Mutating a minibinder against a ProQ/FINO family protein

The target was a ProQ/FINO family protein from Ectothiorhodospira haloalkaliphila.

Target sequence: MTQVPPLNARQRRIHARKQAIKWLKQRWPRVFAGQPVPLSLGANERILQARLEDPQAPPARSVKDALRWWVNQPPYLRRVAAGQPRRDLEGQEVEPVTSEHQAYARIRYREIKRRRDPEVATSGSS

Starting minibinder sequence: MSEEEIRKLLEEYKRLLRKYGKGNEQAAFVAMFRIVLKVVGGDFDKAEEVMDRVMKLVKEEEEESQ

Co-folded model of the target and the binder:
């Protein structure tokens, strides 16, 4: 009888990251549940601190993985590149995105788009 | 900008990536961007073009060394 094999280490990390994204959206819906917004500097530290106060919170590694994933998604990068203001976890505008961070986001966005669509990645081809 | 100049900037960016460590690529980028901005005389659009090219070269080297 064929059994479903247990998740390997990579699959467990992806599953845990997805659970952490769900937790972020539930806990801070103003910045995670809808269209992405650039996050305030220091948001990661505040999130990790809040994790210690929530018995249902995911492990710190999973939260760090989720935040890294979130800030590297094309919709997030596009908003950073456009210079939308950074918001704290309560949704309040708190600081600008610097020109250097906007440039980083533009370059990262183009890089990710090239990888996902090889026709776009080759210069001059569809 | 010459290919020799780009290769020098690529090597410097690789040194910054090692200095800042894995997971800190944005900080390495910002440090490098400021260097490149000086090289191009404060032209922000040109600095971004150079950084885009340098980052592509780093990626190509990573893919070749798999």
């Amino acid at each position: 009888m064929t059994q479903v094999p247990p998740l390997n280490a990579r699959q467990r990390r992806i599953h845990a990251r997805k659970q952490a994204i769900k937790w972020l959206k539930q806990r801070w819906p103003r910045v995670f549940a809808g269209q992405p917004v650039p996050l305030s500097l220091g948001a990661n530290e505040r999130i990790l601190q809040a994790r210690l106060e929530d018995p249902q919170a995911p492990p710190a590694r999973s939260v760090k993985d989720a935040l890294r994933w979130w800030v590297n998604q094309p919709p997030y990068l596009r908003r950073v590149a456009a210079g939308q203001p950074r918001r704290d976890l309560e949704g309040q505008e708190v600081e600008p995105v610097t020109s250097e961070h906007q440039a980083y986001a533009r370059i990262r966005y183009r890089e990710i788009k090239r990888r996902r669509d090889p026709e776009v990645a080759t210069s001059g081809s569809s | 900008m010459s290919e020799e100049e780009i290769r020098k900037l690529l090597e410097e960016y690789k040194r910054l990536l090692r200095k800042y460590g894995k997971g800190n690529e944005q900080a390495a980028f910002v440090a490098m961007f400021r260097i490149v901005l000086k090289v191009v005389g404060g032209d922000f659009d040109k600095a971004e073009e150079v950084m885009d090219r340098v980052m592509k070269l780093v990626k190509e080297e990573e893919e070749e060394s798999q």

All structures here were predicted, and each mutation's effect was inferred from how the model rated the interface, with nothing measured.

1. The first variant was Q26L/V30T/M51S/K56Y. Binder Q26 had hydrogen-bonded to target H101 and rested against H101 and Y104, V30 had touched target E100, and M51 and K56 had grazed target I107 and R114, respectively. Predicted binding was greatly reduced, so the starting design remained the parent. The model could not place the variant with confidence. Losing the glutamine's hydrogen bond may have contributed, but the four effects could not be separated.

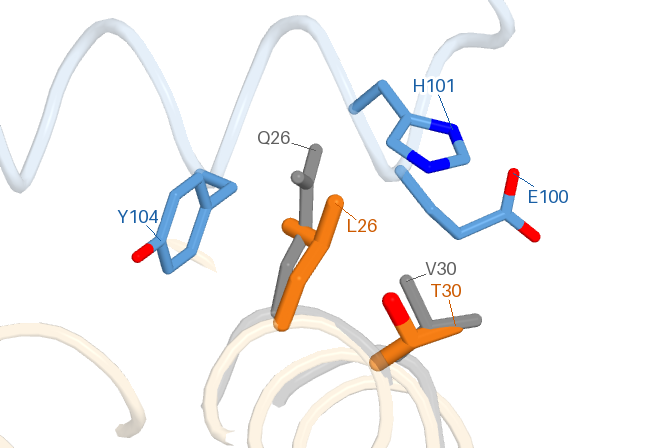
Q26L and V30T overlaid on the parent's pose near target E100, H101 and Y104, with old side chains gray, new ones orange and target residues blue. Dashes in these pictures mark polar contacts in a single prediction; a bond that most other predictions lack is treated as absent in the text.

2. D52E lengthened an acidic side chain on binder helix 3 that lay against target I107 and formed salt bridges with R110 and R114. The mutation was predicted to be beneficial, and the variant became the parent. E52 kept the same partners, so the contacts alone did not explain the gain. Its extra methylene may have let the carboxylate reach the arginines more comfortably.

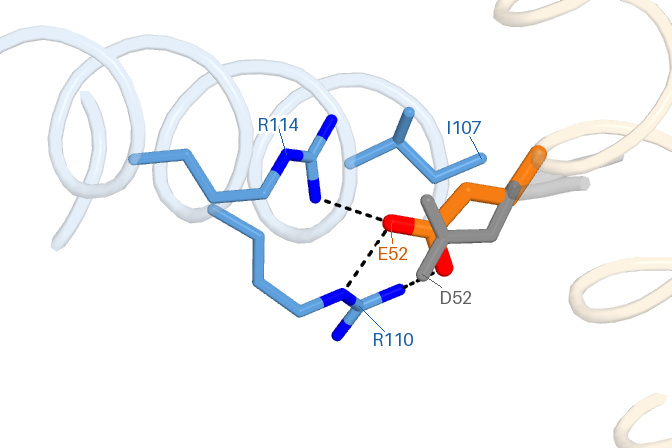
D52E beside target I107, R110 and R114.

3. Q26R/F29Y changed two residues on binder helix 2, where Q26 met target H101 and Y104, and F29 lay across target A103, Y104 and I107. By the model, this variant was far less likely to bind than the parent. No reliable pose emerged. Arginine may have been unwelcome on an arginine-rich target, or the tyrosine hydroxyl may have fitted poorly against a largely nonpolar patch.

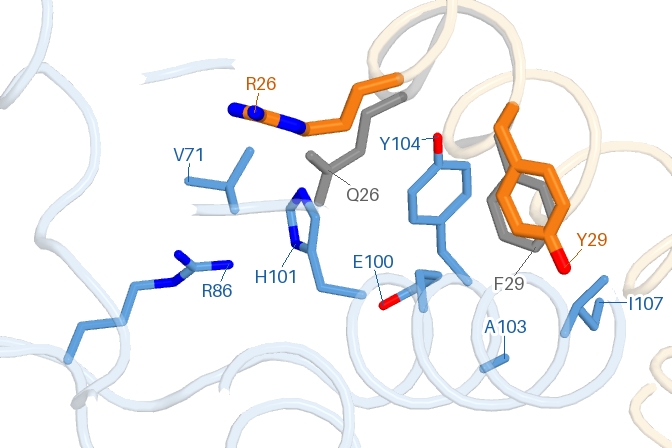
Q26R and F29Y overlaid on the parent's pose, with target V71, R86, E100, H101, A103, Y104 and I107.

4. Q26L/F29M/F44L/E52Q altered the same two positions along with binder F44, which touched target S99, and E52, which paired with target R110 and R114. The combination was predicted to be strongly deleterious. Its placement on the target was uncertain. It removed a hydrogen-bonding amide, two aromatic rings and a negative charge together, and any of these losses could have mattered.

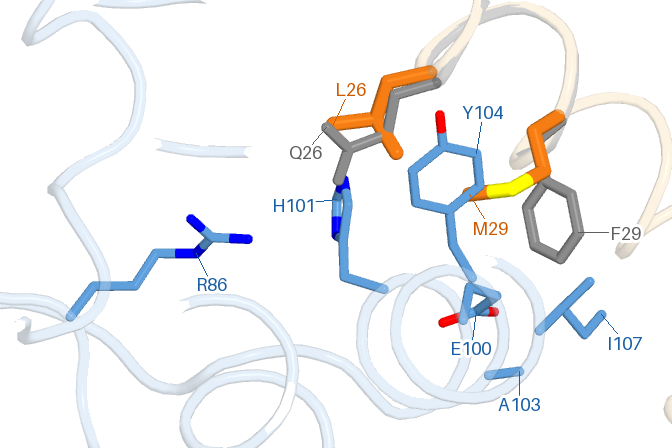
F29M and Q26L overlaid on the parent's pose, with target R86, E100, H101, A103, Y104 and I107.

5. F33I/K59R replaced a helix 2 ring that contacted target E100 and A103, and a helix 3 lysine that formed a salt bridge with target E111 near the like-charged R115. Predicted binding improved, and both mutations were carried forward. Binder I33 touched only E100, while R59 had the same neighbors as the lysine. A smaller residue at 33 may have let the helices settle together better, though neither mutation was tested alone.

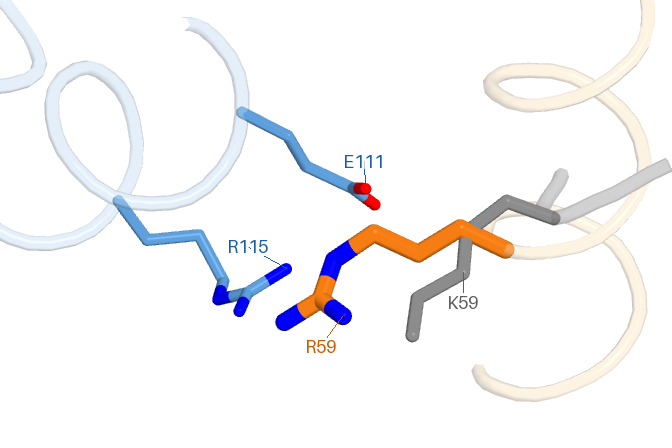
K59R beside target E111 and R115.

6. E25V/I33V/E48R/E52K trimmed binder I33, next to target E100, and replaced three glutamates. E25 had paired with target R68, E48 with R106 and R110, and E52 with R110 and R114. The variant was far inferior by the score, and the model found no convincing complex. Removing one negative charge and reversing two probably turned attraction to these arginines into repulsion.

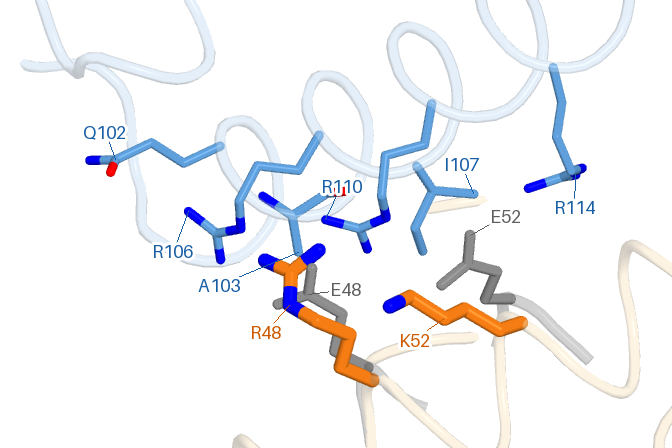
E48R and E52K overlaid on the parent's pose, with target Q102, A103, R106, I107, R110 and R114.

7. K56N exchanged a helix 3 lysine that had no consistent contact with the target. It was predicted to be neutral and was not kept. N56 made a hydrogen bond to target R114, and binder R59 came to rest against target E111. An exposed hydrogen bond often does little more than replace one to water, which may be why this one brought no gain.

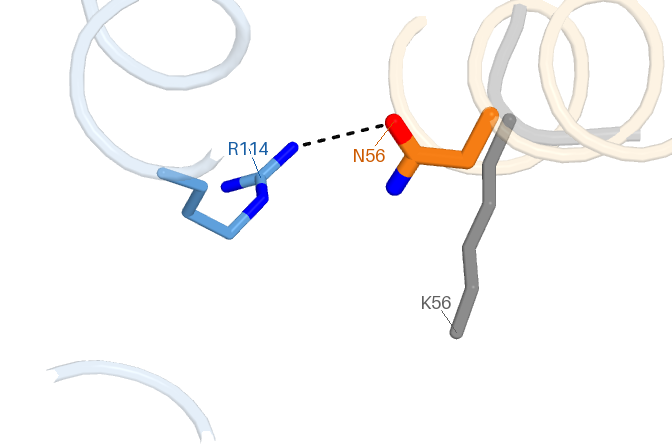
K56N beside target R114.

8. G23A/F29N changed a binder loop glycine that brushed target R68 and the phenylalanine covering target A103, Y104 and I107. The pair was predicted to weaken binding severely. There was no trustworthy pose to inspect. A small polar amide would be a poor substitute for a ring on that patch, although alanine could also have strained a loop that needed glycine's flexibility.

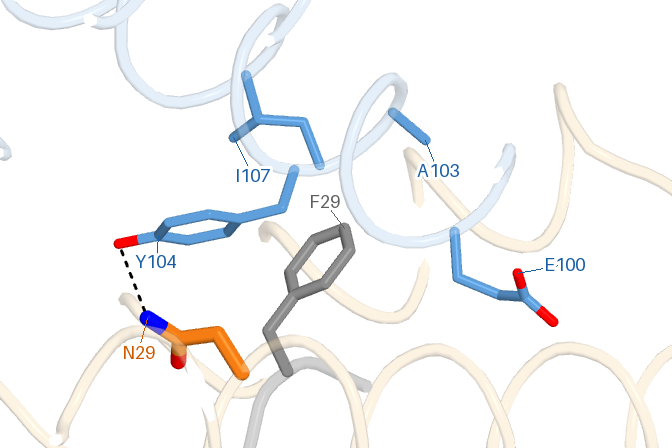
F29N with target E100, A103, Y104 and I107.

9. E49A/K56N combined two helix 3 positions, neither of which steadily touched the target in the parent. Predicted binding was essentially unchanged, and the parent stayed. A49 made no lasting contact either, while the bond from N56 to target R114 and the packing of R59 against target E111 reappeared. Position 49 seemed to tolerate losing its charge because it had no target partner to lose.

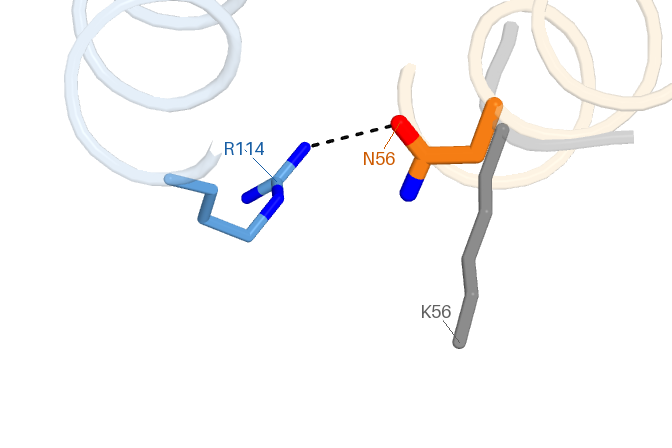
K56N in the E49A/K56N variant, beside target R114.

10. F44L, by itself, replaced the helix 3 ring that sat against target S99 and A103. Predicted binding was sharply reduced. L44 reached only S99, and the changes spread: binder F29 lost target A103, while V30 and R34 lost their packing and salt bridge, respectively, with target E100. New contacts from binder I33 to A103 and L37 to E100 did not compensate. The phenylalanine probably helped seat both binder helices on the target.

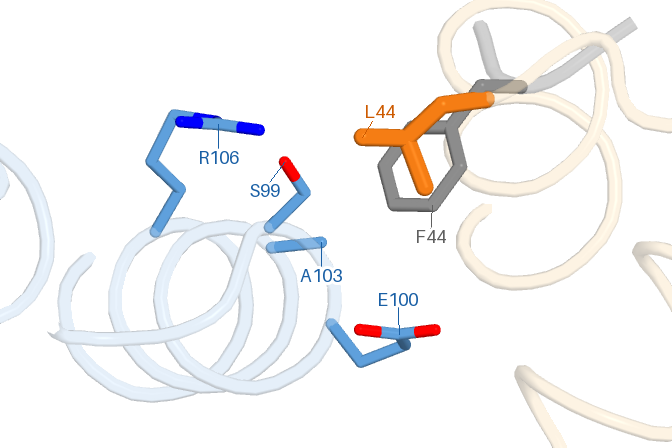
F44L with target S99, E100, A103 and R106.

11. E48R reversed the charge of a helix 3 residue that leaned on target A103 and I107 and formed salt bridges with R106 and R110. This single mutation was predicted to be highly deleterious. R48 lay against A103 and R106, but both salt bridges were gone and its positive charge sat close to that of R106. The likely lesson was that this position needed an acid.

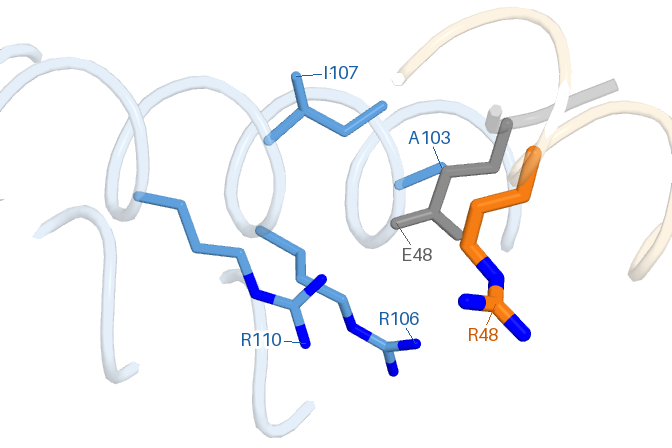
E48R with target A103, R106, I107 and R110.

12. E49A/M55Y/K56N/R59Q made four changes along helix 3. Binder E49 and K56 had no steady partners, M55 touched target Y104, I107 and R108, and R59 paired with target E111 near R115. The variant was superior by the score and became the parent. Y55 lay against target I107 and E111 and hydrogen-bonded to E111, Q59 also touched E111, and N56 only skimmed R114. Elsewhere, binder R34 gained packing against target E100, and E48 lost its contact with I107. Since E49A/K56N had been neutral, the gain probably arose at 55 or 59.

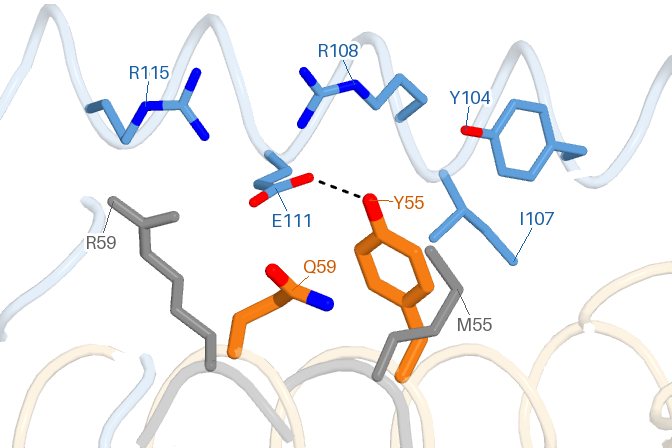
M55Y and R59Q with target Y104, I107, R108, E111 and R115.

13. E52D/Y55M restored two starting residues. In the parent, E52 contacted target I107 and R110, while Y55 engaged target I107 and E111. The double reversion was predicted to weaken binding. D52 kept the glutamate's contacts, and M55 returned to target Y104, I107 and R108, giving up the hydrogen bond to E111. That loss may have mattered, but aspartate had already been the poorer option in variant 2, so either change could have been responsible.

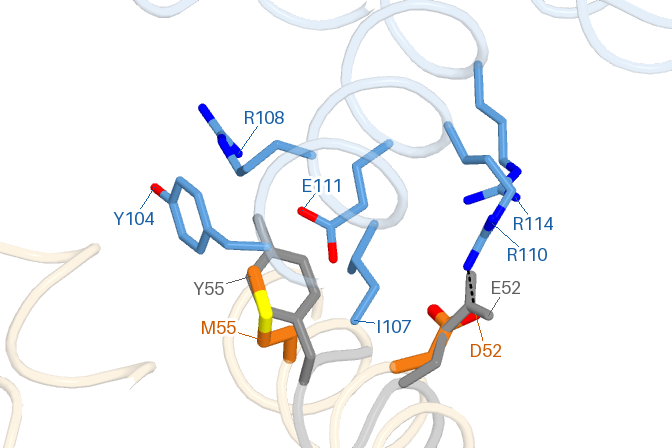
Y55M and E52D with target Y104, I107, R108, R110, E111 and R114.

14. F29I/R34T/F44Y/Q59R involved both interface helices. Binder F29 had covered target A103, Y104 and I107, and R34 had formed a salt bridge with target E100. F44 had met target S99, E100 and A103, and Q59 had touched target E111. The model rated this variant less likely to bind. I29 retained only Y104 and Y44 only S99, T34 scarcely reached E100, and binder E25 lost target R68. R59 paired with E111, and binder Q26 and I33 gained contacts, but these apparently could not offset the reduced packing and lost salt bridges.

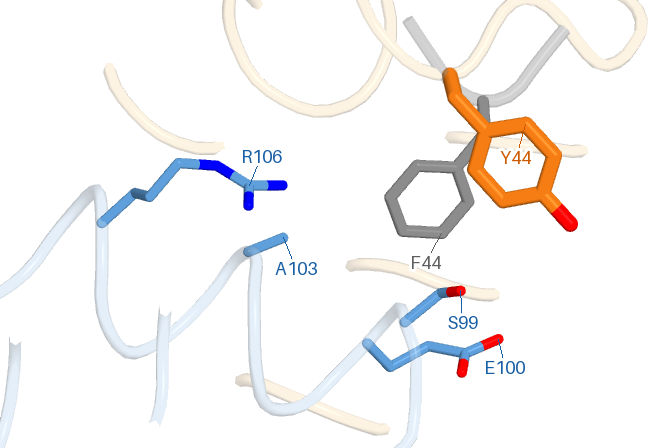
F44Y with target S99, E100, A103 and R106.

15. Q59R alone replaced the binder glutamine resting on target E111. Predicted binding stayed about the same, and the parent was retained. The arginine added a salt bridge to E111 but also approached target R108 and R115, so attraction and repulsion may have cancelled. This pointed indirectly to M55Y as the useful part of variant 12, and to the other three mutations as the source of the cost in variant 14.

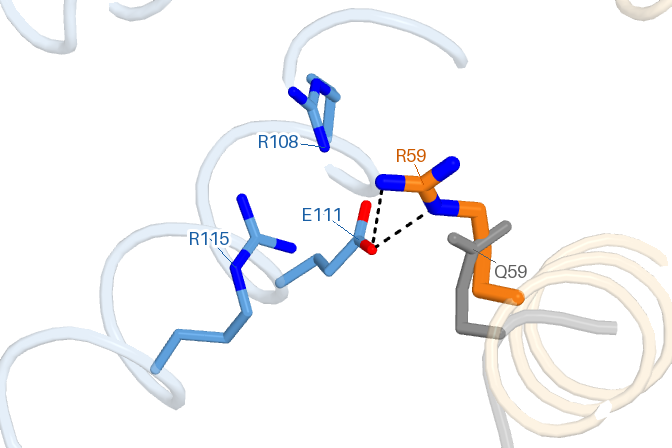
Q59R with target R108, E111 and R115.

16. E25P/M51H changed the helix 2 glutamate paired with target R68 and a helix 3 methionine in marginal contact with target I107. The variant was much inferior by the score and had no well-defined pose. Proline removed the charge needed for the salt bridge and may have distorted the backbone, while histidine may have disturbed the binder's own packing.

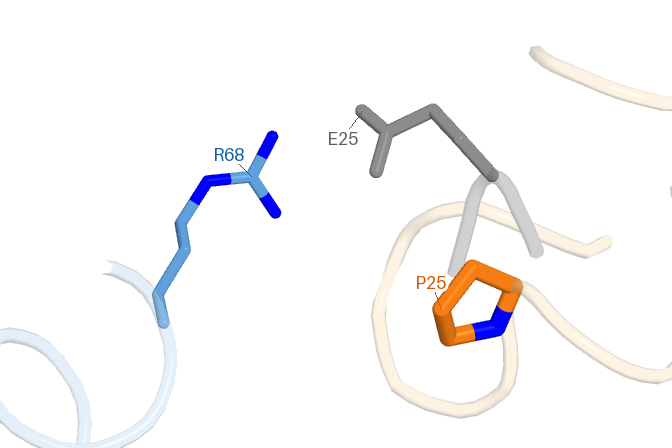
E25P overlaid on the parent's pose beside target R68.

The best design was variant 12, which differed from the start by F33I/E49A/D52E/M55Y/K56N/K59Q. By the model, it was far more likely to bind than the starting design, and its interface was predicted with confidence.

Final sequence: MSEEEIRKLLEEYKRLLRKYGKGNEQAAFVAMIRIVLKVVGGDFDKAEAVMERVYNLVQEEEEESQ

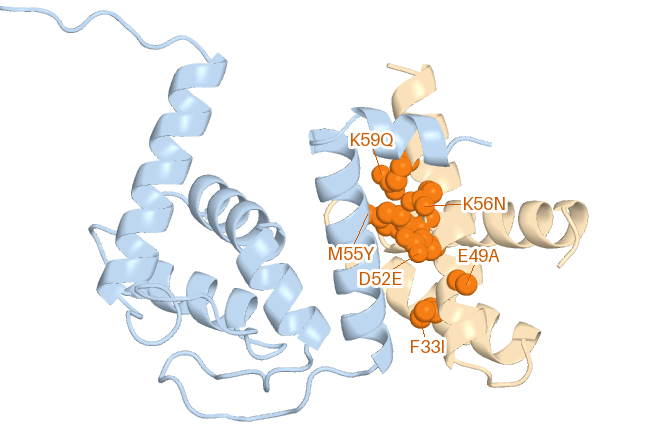
The final complex, with the target pale blue, the binder pale orange and side chains that differ from the start as orange spheres.

Against this target, the predictions favored a binder that covered the helical surface from S99 to E111 and met the nearby arginines with acids. Phenylalanine was preferred at binder position 44, over target S99, E100 and A103. It also seemed best at 29, over target A103, Y104 and I107, although that position was never changed alone. Binder Q26, V30, I33 and R34 completed the packing around target E100, H101 and Y104.

Glutamate was favored at binder 48, facing target R106 and R110, and at 52, where it outperformed aspartate, while E25 supplied a partner for target R68. Tyrosine at 55 probably helped by combining packing with a hydrogen bond to target E111. Binder positions 49, 56 and 59 were more forgiving. The predictions argued most clearly against a positive charge at 48 and a leucine in place of the ring at 44, and every combination that replaced binder E25, Q26 or F29 also fared worse.